A binder for this site on the UPF0033 domain-containing protein from Poribacteria bacterium has to cover aromatic and aliphatic side chains on a mostly helical surface while accommodating the charged groups beside them. Burying nonpolar surface is generally favorable, but taking water from a charge is costly unless a partner replaces it.

Target sequence: MRIKQEEEEESRRKTRRSRPARKPKVVKETKPVEEIVDSLDLKGVACPFNYVQAKVRLETMDIGQLLEVTIDDGEPIENVPKSLTNDGHEIVDTKKVGKHYRLTVRKGE

Starting minibinder, 68 residues: SSDEDFFEIFDEGLRKIKRAIREGSPEEVRRYFRELEEKLREVSGEYPEEVKRVLEELEEYIEERLGR

Predicted structure:
């Protein structure tokens, strides 16, 4: 009974297609909202340590889930997205926020 | 280069840990983690806090995969 209730609540969020109150307008697939499930603040973290931390965090996630990663300008924004892409992940959004960049990374295989 | 050594050592260690988790051997997971920790501290001894944070992230991954 307890397990069923927990699964039903989680399934309701995923399979019921009850959309978030805020509608993201960027994706038009059968699952139109790809929810960011975690965030990783790597401001002030130098290469390669920033990349390795993001790499490990992505290993905790399911394929297709989104991780938000914040990194510095300069060497991090030049290298971290390339390294994550080389690992098979996808950079689906990049926003400059002040002197930093906020990446949205989709977990690949 | 020391950056290339760090990447290679970390990648190999992570692969061993993932395999040990998949094969259900928590003792091998802890052994491989300690071996990886030692190697990373040796190759990147000038960056102890950065290595510490990488290892903390890996510990969280391990705890999640082992059910704790």
């Amino acid at each position: 009974m307890r397990i069923k209730q927990e699964e039903e609540e989680e399934s309701r969020r995923k399979t019921r297609r009850s959309r978030p109150a805020r509608k993201p307008k960027v994706v038009k697939e059968t699952k139109p909202v790809e929810e960011i499930v975690d965030s990783l603040d790597l401001k002030g973290v130098a290469c390669p340590f920033n990349y390795v931390q993001a790499k490990v965090r992505l290993e905790t996630m399911d394929i297709g889930q989104l991780l938000e990663v914040t990194i510095d300008d300069g060497e991090p924004i030049e290298n971290v997205p390339k390294s994550l892409t080389n690992d098979g992940h996808e950079i689906v959004d990049t926003k400059k926020v002040g002197k930093h960049y906020r990446l949205t990374v989709r977990k690949g295989e | 280069s020391s950056d290339e050594d760090f990447f290679e050592i970390f990648d190999e260690g992570l692969r061993k840990i993932k395999r040990a988790i998949r094969e259900g051997s928590p003792e091998e997971v802890r052994r491989y983690f300690r071996e990886l920790e030692e190697k990373l501290r040796e190759v990147s001894g000038e960056y102890p806090e950065e290595v510490k944070r990488v290892l903390e992230e890996l510990e969280e991954y391990i705890e999640e995969r082992l059910g704790r």

All structures and outcomes here are computed, so each verdict reflects a predicted interface and no measured affinity.

At the start, the binder's first helix lays Asp3, Phe6, Phe7 and Phe10 across target Pro48, Phe49, Tyr51, Val52 and Val56, and pairs Lys18 with target Glu59. Binder loop residue Tyr47 and the third helix cover a strip from target Phe49 to Thr60. Each trial modifies the working design, the best so far, and is judged against it.

Trial 1 combines Glu8Ala and Tyr47Asp, and is predicted to be strongly deleterious. Binder position 8 has no steady target contact in either form. Asp47 still meets target Phe49, but offers a carboxylate where tyrosine offered a ring. That mismatch is the likelier cause, though the swaps are not separated.

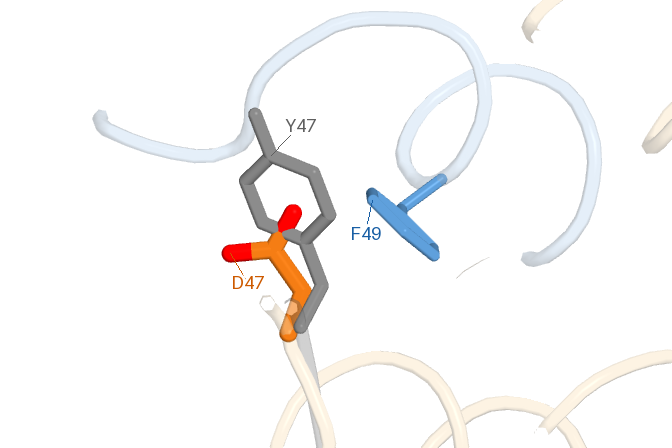
Tyr47Asp beside target Phe49, with the old side chain gray, the new one orange and target residues blue. Only one of the repeated predictions is pictured each time, with dashes for its possible hydrogen bonds; a bond that most other predictions lack is treated as absent in the text.

Trial 2, Leu58Trp, is a large predicted loss. The leucine, in the binder's third helix, only grazes target Val56, and with tryptophan the complex cannot be modelled reliably. There may be no room for so large a ring.

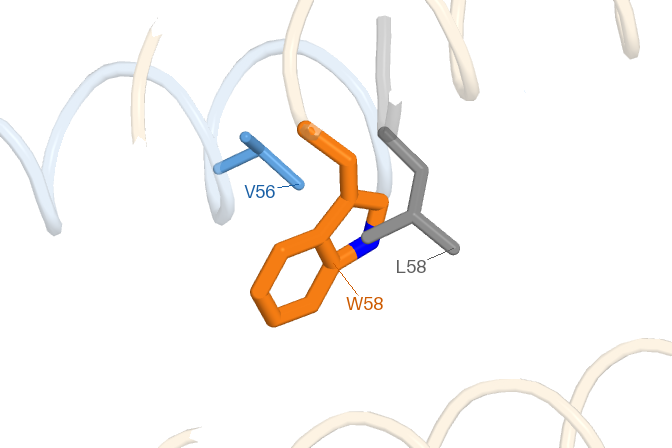
Leu58Trp near target Val56.

Trial 3, Arg65Met, is predicted to be beneficial. Near the end of the binder's third helix, arginine's hydrogen bond to the backbone of target Glu59 gives way to light contact between methionine and target Glu59 and Thr60. Elsewhere, binder Ser44 settles against target Phe49. These small changes do not clearly explain the gain. Met65 enters the working design.

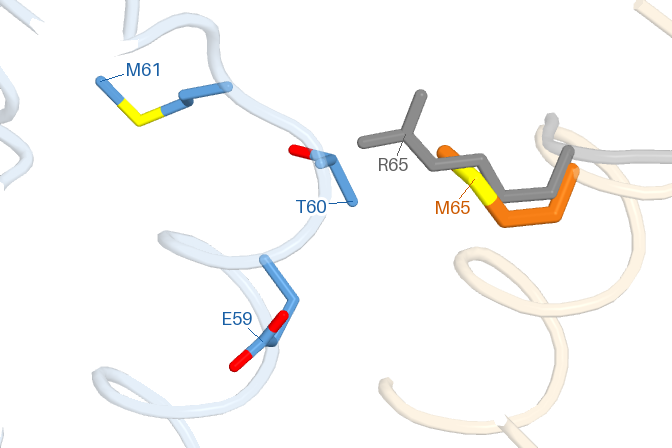
Arg65Met with target Glu59, Thr60 and Met61.

Trial 4 makes Phe6Ala, Phe10Tyr and Tyr61Thr, leaving a design far less likely to bind, by the model. The original rings together cover target Pro48, Phe49, Val52, Val56, Glu59 and Thr60, and the variant has no dependable placement. Removing two rings and adding a hydroxyl to the third probably erodes the nonpolar face.

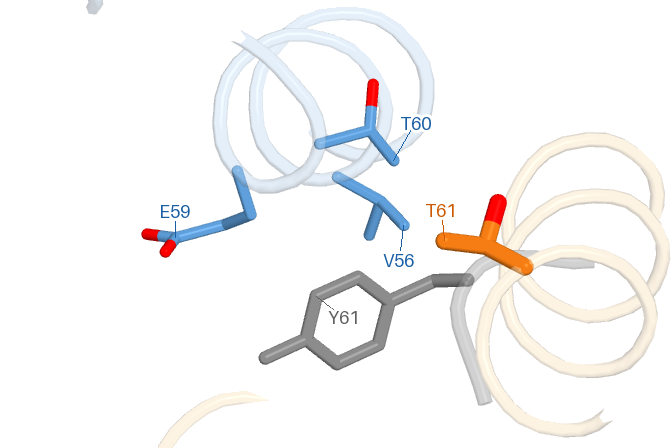
Tyr61Thr overlaid on the earlier pose, with target Val56, Glu59 and Thr60.

Trial 5, Lys18Leu, is predicted to be severely damaging. Leucine cannot reproduce the lysine's salt bridge to target Glu59, and the binder's position becomes uncertain. This single swap suggests that the charge pair helps hold the first helix in place.

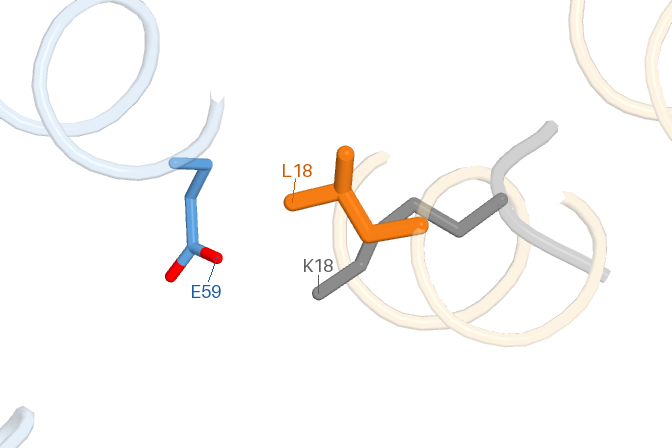
Lys18Leu beside target Glu59.

In trial 6, Phe10Ile brings a large predicted loss. The phenylalanine lies across target Val52 and Val56, while the isoleucine variant yields no convincing complex. Hydrophobicity alone seems insufficient, perhaps because a shorter, branched chain cannot span both valines.

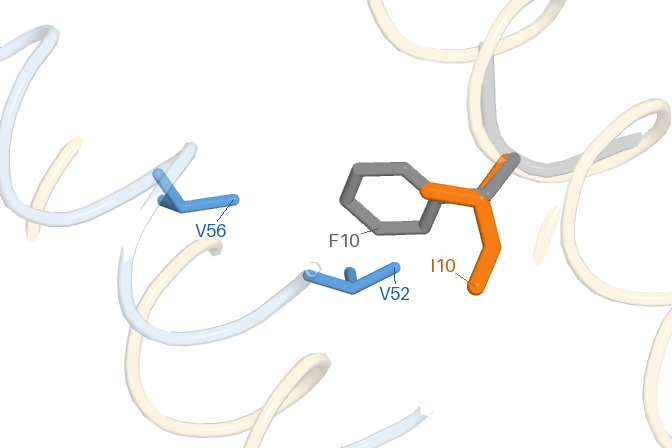
Phe10Ile overlaid on the earlier pose, with target Val52 and Val56.

Trial 7, Glu4Ala, is predicted to be neutral. Neither side chain at this first-helix position makes lasting contact with the target, which fits the result. The working design keeps Glu4.

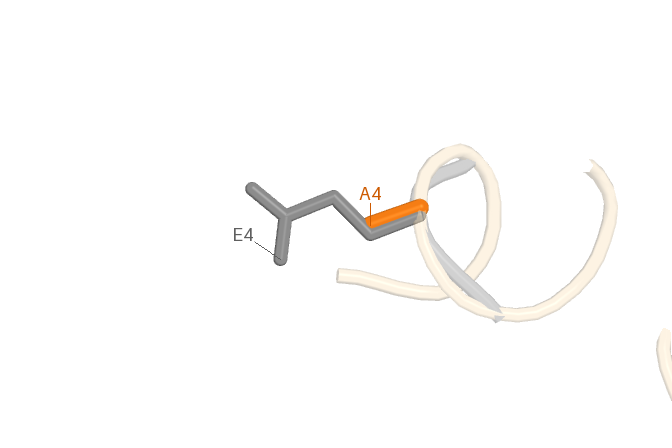
Glu4Ala, with no target residue close enough to draw.

Trial 8 joins Phe10Lys, Lys18Trp and Glu50Met, and is predicted to be highly deleterious. It puts a charge where a ring covered target Val52 and Val56, removes the partner of target Glu59, and alters a contact with target Phe49. No reliable arrangement emerges, and any of the three could contribute.

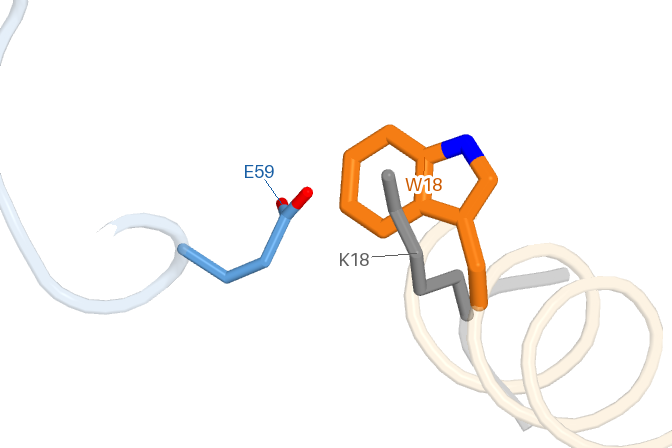
Lys18Trp overlaid on the earlier pose, with target Glu59.

Trial 9, Ser44Val, makes binding much less likely, by the model. The binder's loop serine rests against target Phe49, whereas valine keeps no steady contact. Its branched side chain may disfavor the loop shape that brings this position to the target.

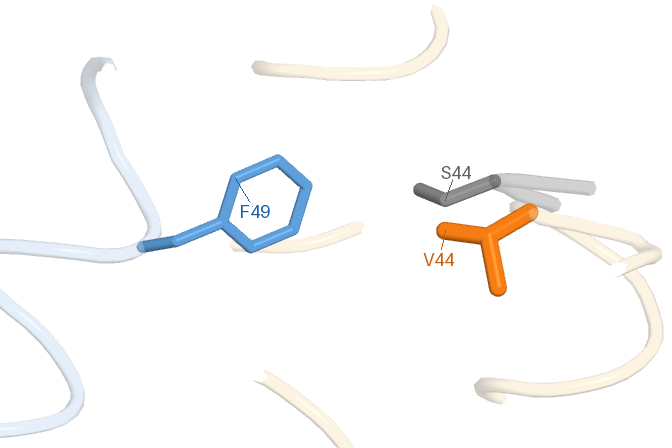
Ser44Val near target Phe49.

Trial 10 pairs Val54Met with Glu64Val for a large predicted loss. In the binder's third helix, Val54 fits against target Phe49 and Val52, and Glu64 against target Thr60. The variant cannot be placed with confidence. Methionine may crowd a snug spot, but its effect is not isolated.

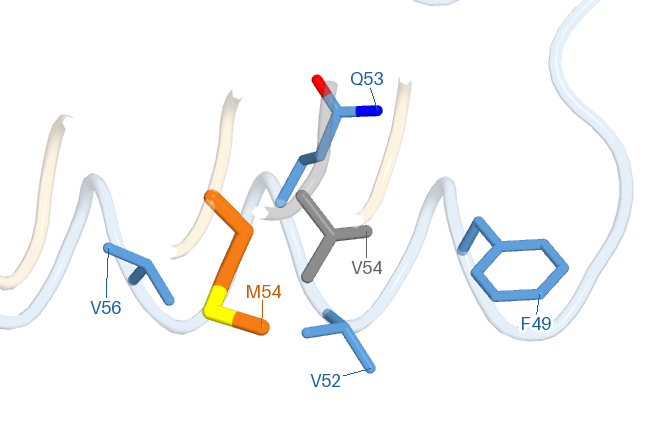
Val54Met among target Phe49, Val52, Gln53 and Val56.

Trial 11, Arg53Gly, is predicted to be tolerated, without gain. The binder's arginine hydrogen-bonds to target Gln53 and the backbone of target Asp41, while glycine scarcely reaches that glutamine. These bonds apparently add little, perhaps because water serves about as well. The swap is not kept.

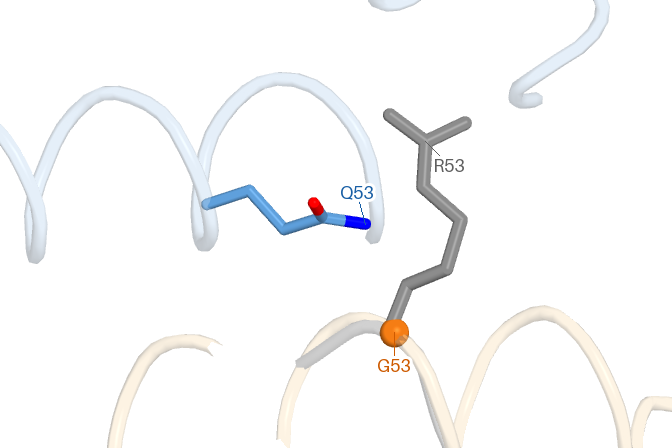
Binder Arg53Gly beside target Gln53.

Trial 12, Phe7His with Glu50Asp, is predicted to be neutral. Histidine gives up phenylalanine's contact with target Val52, but stays against target Tyr51 and adds a hydrogen bond to it. Aspartate, like glutamate, leans on target Phe49. Keeping a ring and an acid plausibly preserves both roles, and the working design is unchanged.

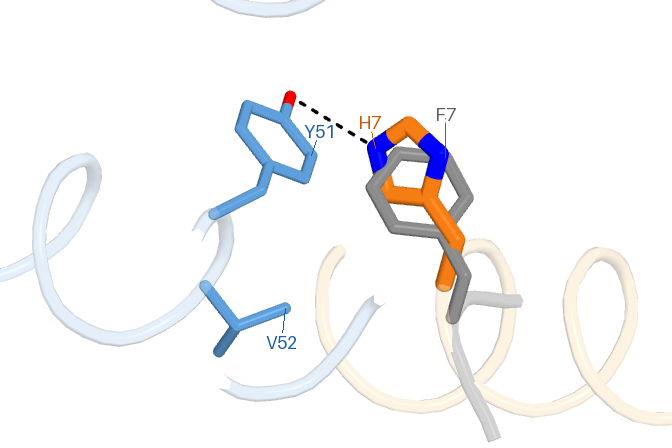
Phe7His with target Tyr51 and Val52.

Trial 13 introduces Tyr47Val and Glu50Phe, a combination predicted to be very damaging. Both original binder residues flank target Phe49, and their replacement leaves the docking unresolved. The surroundings of that ring seem to need more than nonpolar character.

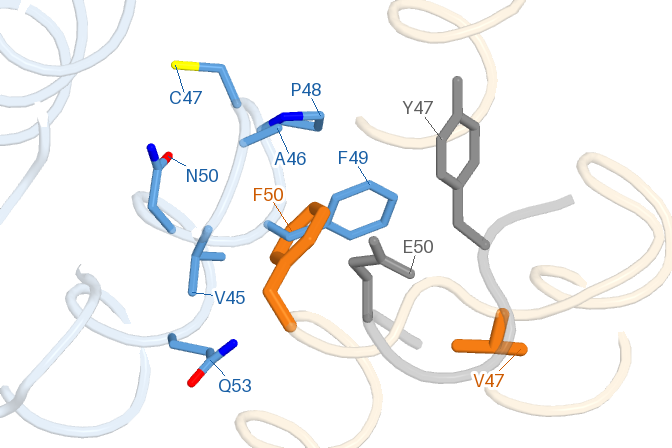
Glu50Phe and Tyr47Val overlaid on the earlier pose, with target residues including Val45, Pro48, Phe49 and Gln53.

Trial 14 makes Leu14Gln, Arg53Glu and Glu64His, and is predicted to be advantageous. Binder Leu14 only brushes target Lys55, whereas glutamine hydrogen-bonds to target Lys55 and Glu59. Binder Glu53 retains a hydrogen bond to target Gln53 but loses the one to target Asp41, and binder His64 maintains contact with target Thr60. Closer engagement at position 14 is a plausible reason, but the credit belongs to the set. All three are carried forward.

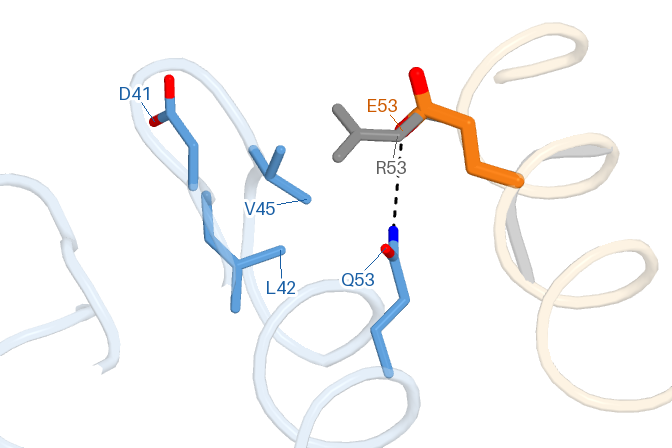
Binder Arg53Glu with target Asp41, Leu42, Val45 and Gln53.

Trial 15, Glu50Asn, is a large predicted loss. The glutamate lies against target Phe49, and with asparagine no trustworthy complex forms in the model. Since similarly sized aspartate is tolerated in trial 12, the negative charge may matter, although the backgrounds differ and no salt bridge explains it.

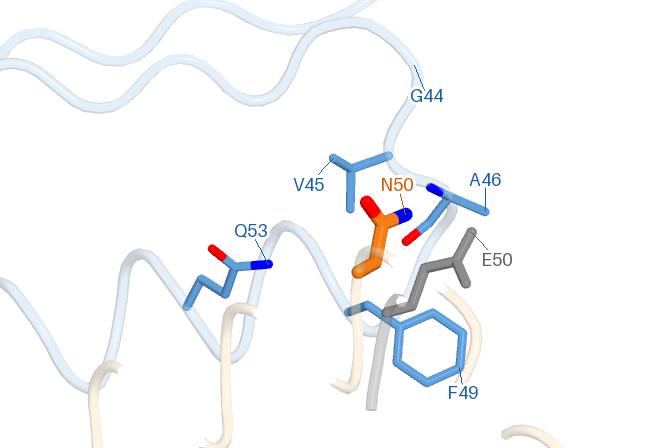
Glu50Asn overlaid on the earlier pose, with target residues including Val45, Phe49 and Gln53.

Trial 16 couples Gln14Asp with Glu57Asp and is predicted to be strongly deleterious. Binder Asp14 loses glutamine's hydrogen bonds and brings a negative charge close to target Glu59. Binder Asp57 still touches target Val56 and pairs with target Arg57. The binder shifts, and its Ser44 and Val54 lose their packing against target Phe49. Repulsion at position 14 is a likely contributor, though shortening residue 57 may also count.

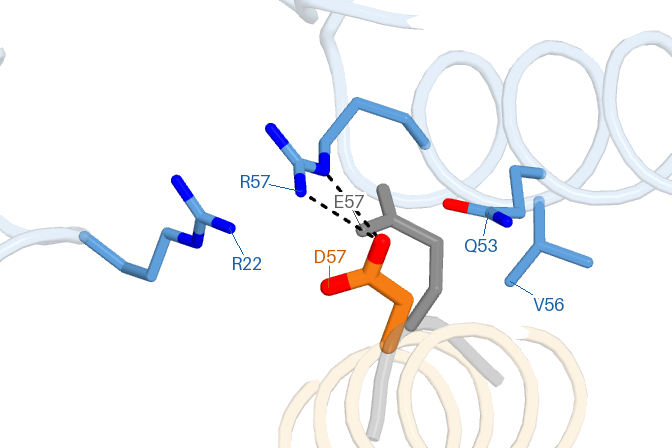
Binder Glu57Asp with target Arg22, Gln53, Val56 and Arg57.

Trial 17, Asp3Ala with Gln14Phe, is a predicted gain. Alanine stays against target Pro48 while removing an acid near target Glu75. Phenylalanine trades glutamine's hydrogen bonds for packing against target Val56 and Glu59. Binder Glu57 also gains contact with target Gln53, while binder Phe6 leaves target Pro48. Less repulsion, broader nonpolar cover or both could be responsible. Both swaps are kept.

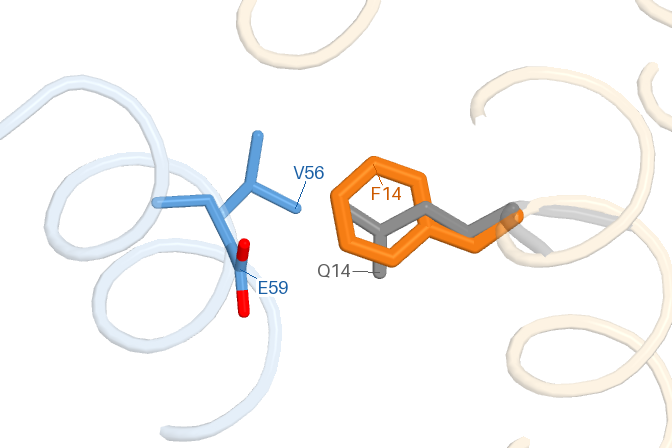
Gln14Phe with target Val56 and Glu59.

Trial 18 makes Phe7Met, Phe10Met and Lys18Tyr, and the result is far less likely to bind, by the model. Flexible chains replace the rings on target Tyr51, Val52 and Val56, and tyrosine cannot form the salt bridge to target Glu59. No well-defined complex remains, consistent with the single swaps at binder positions 10 and 18.

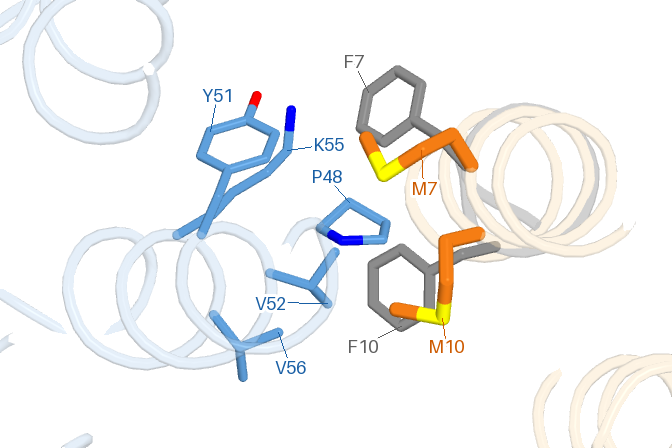
Phe7Met and Phe10Met with target Pro48, Tyr51, Val52, Lys55 and Val56.

The best design overall comes from trial 17 and differs from the start by Asp3Ala, Leu14Phe, Arg53Glu, Glu64His and Arg65Met. It is a large predicted gain over the start, with a confidently modelled interface.

Final sequence: SSAEDFFEIFDEGFRKIKRAIREGSPEEVRRYFRELEEKLREVSGEYPEEVKEVLEELEEYIEHMLGR

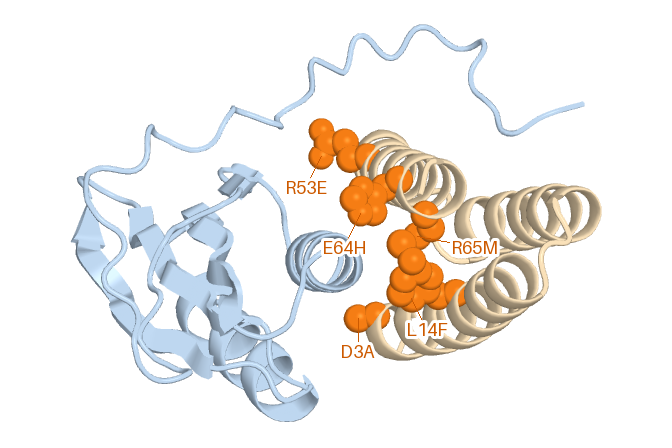
The final complex, with the target pale blue, the binder pale orange and side chains that differ from the start as orange spheres.

The predictions favor a binder with an aromatic first helix: Phe6 on target Phe49, a ring at position 7 on target Tyr51, Phe10 across target Val52 and Val56, and Phe14 on target Val56 and Glu59. Around target Phe49, they favor binder Tyr47, a compact Val54 and an acid at position 50, with serine retained at loop position 44. Complementary charges border this patch, binder Lys18 with target Glu59 and binder Glu57 with target Arg57. Near target Thr60, the favored binder carries Tyr61, His64 and Met65, while its positions 4 and 53 appear permissive.

Single swaps argue against replacing the binder's Phe10 with a branched aliphatic, neutralizing Lys18 or Glu50, or placing valine at 44 or tryptophan at 58. Combined swaps suggest, less firmly, keeping acids away from binder positions 3, 14 and 47.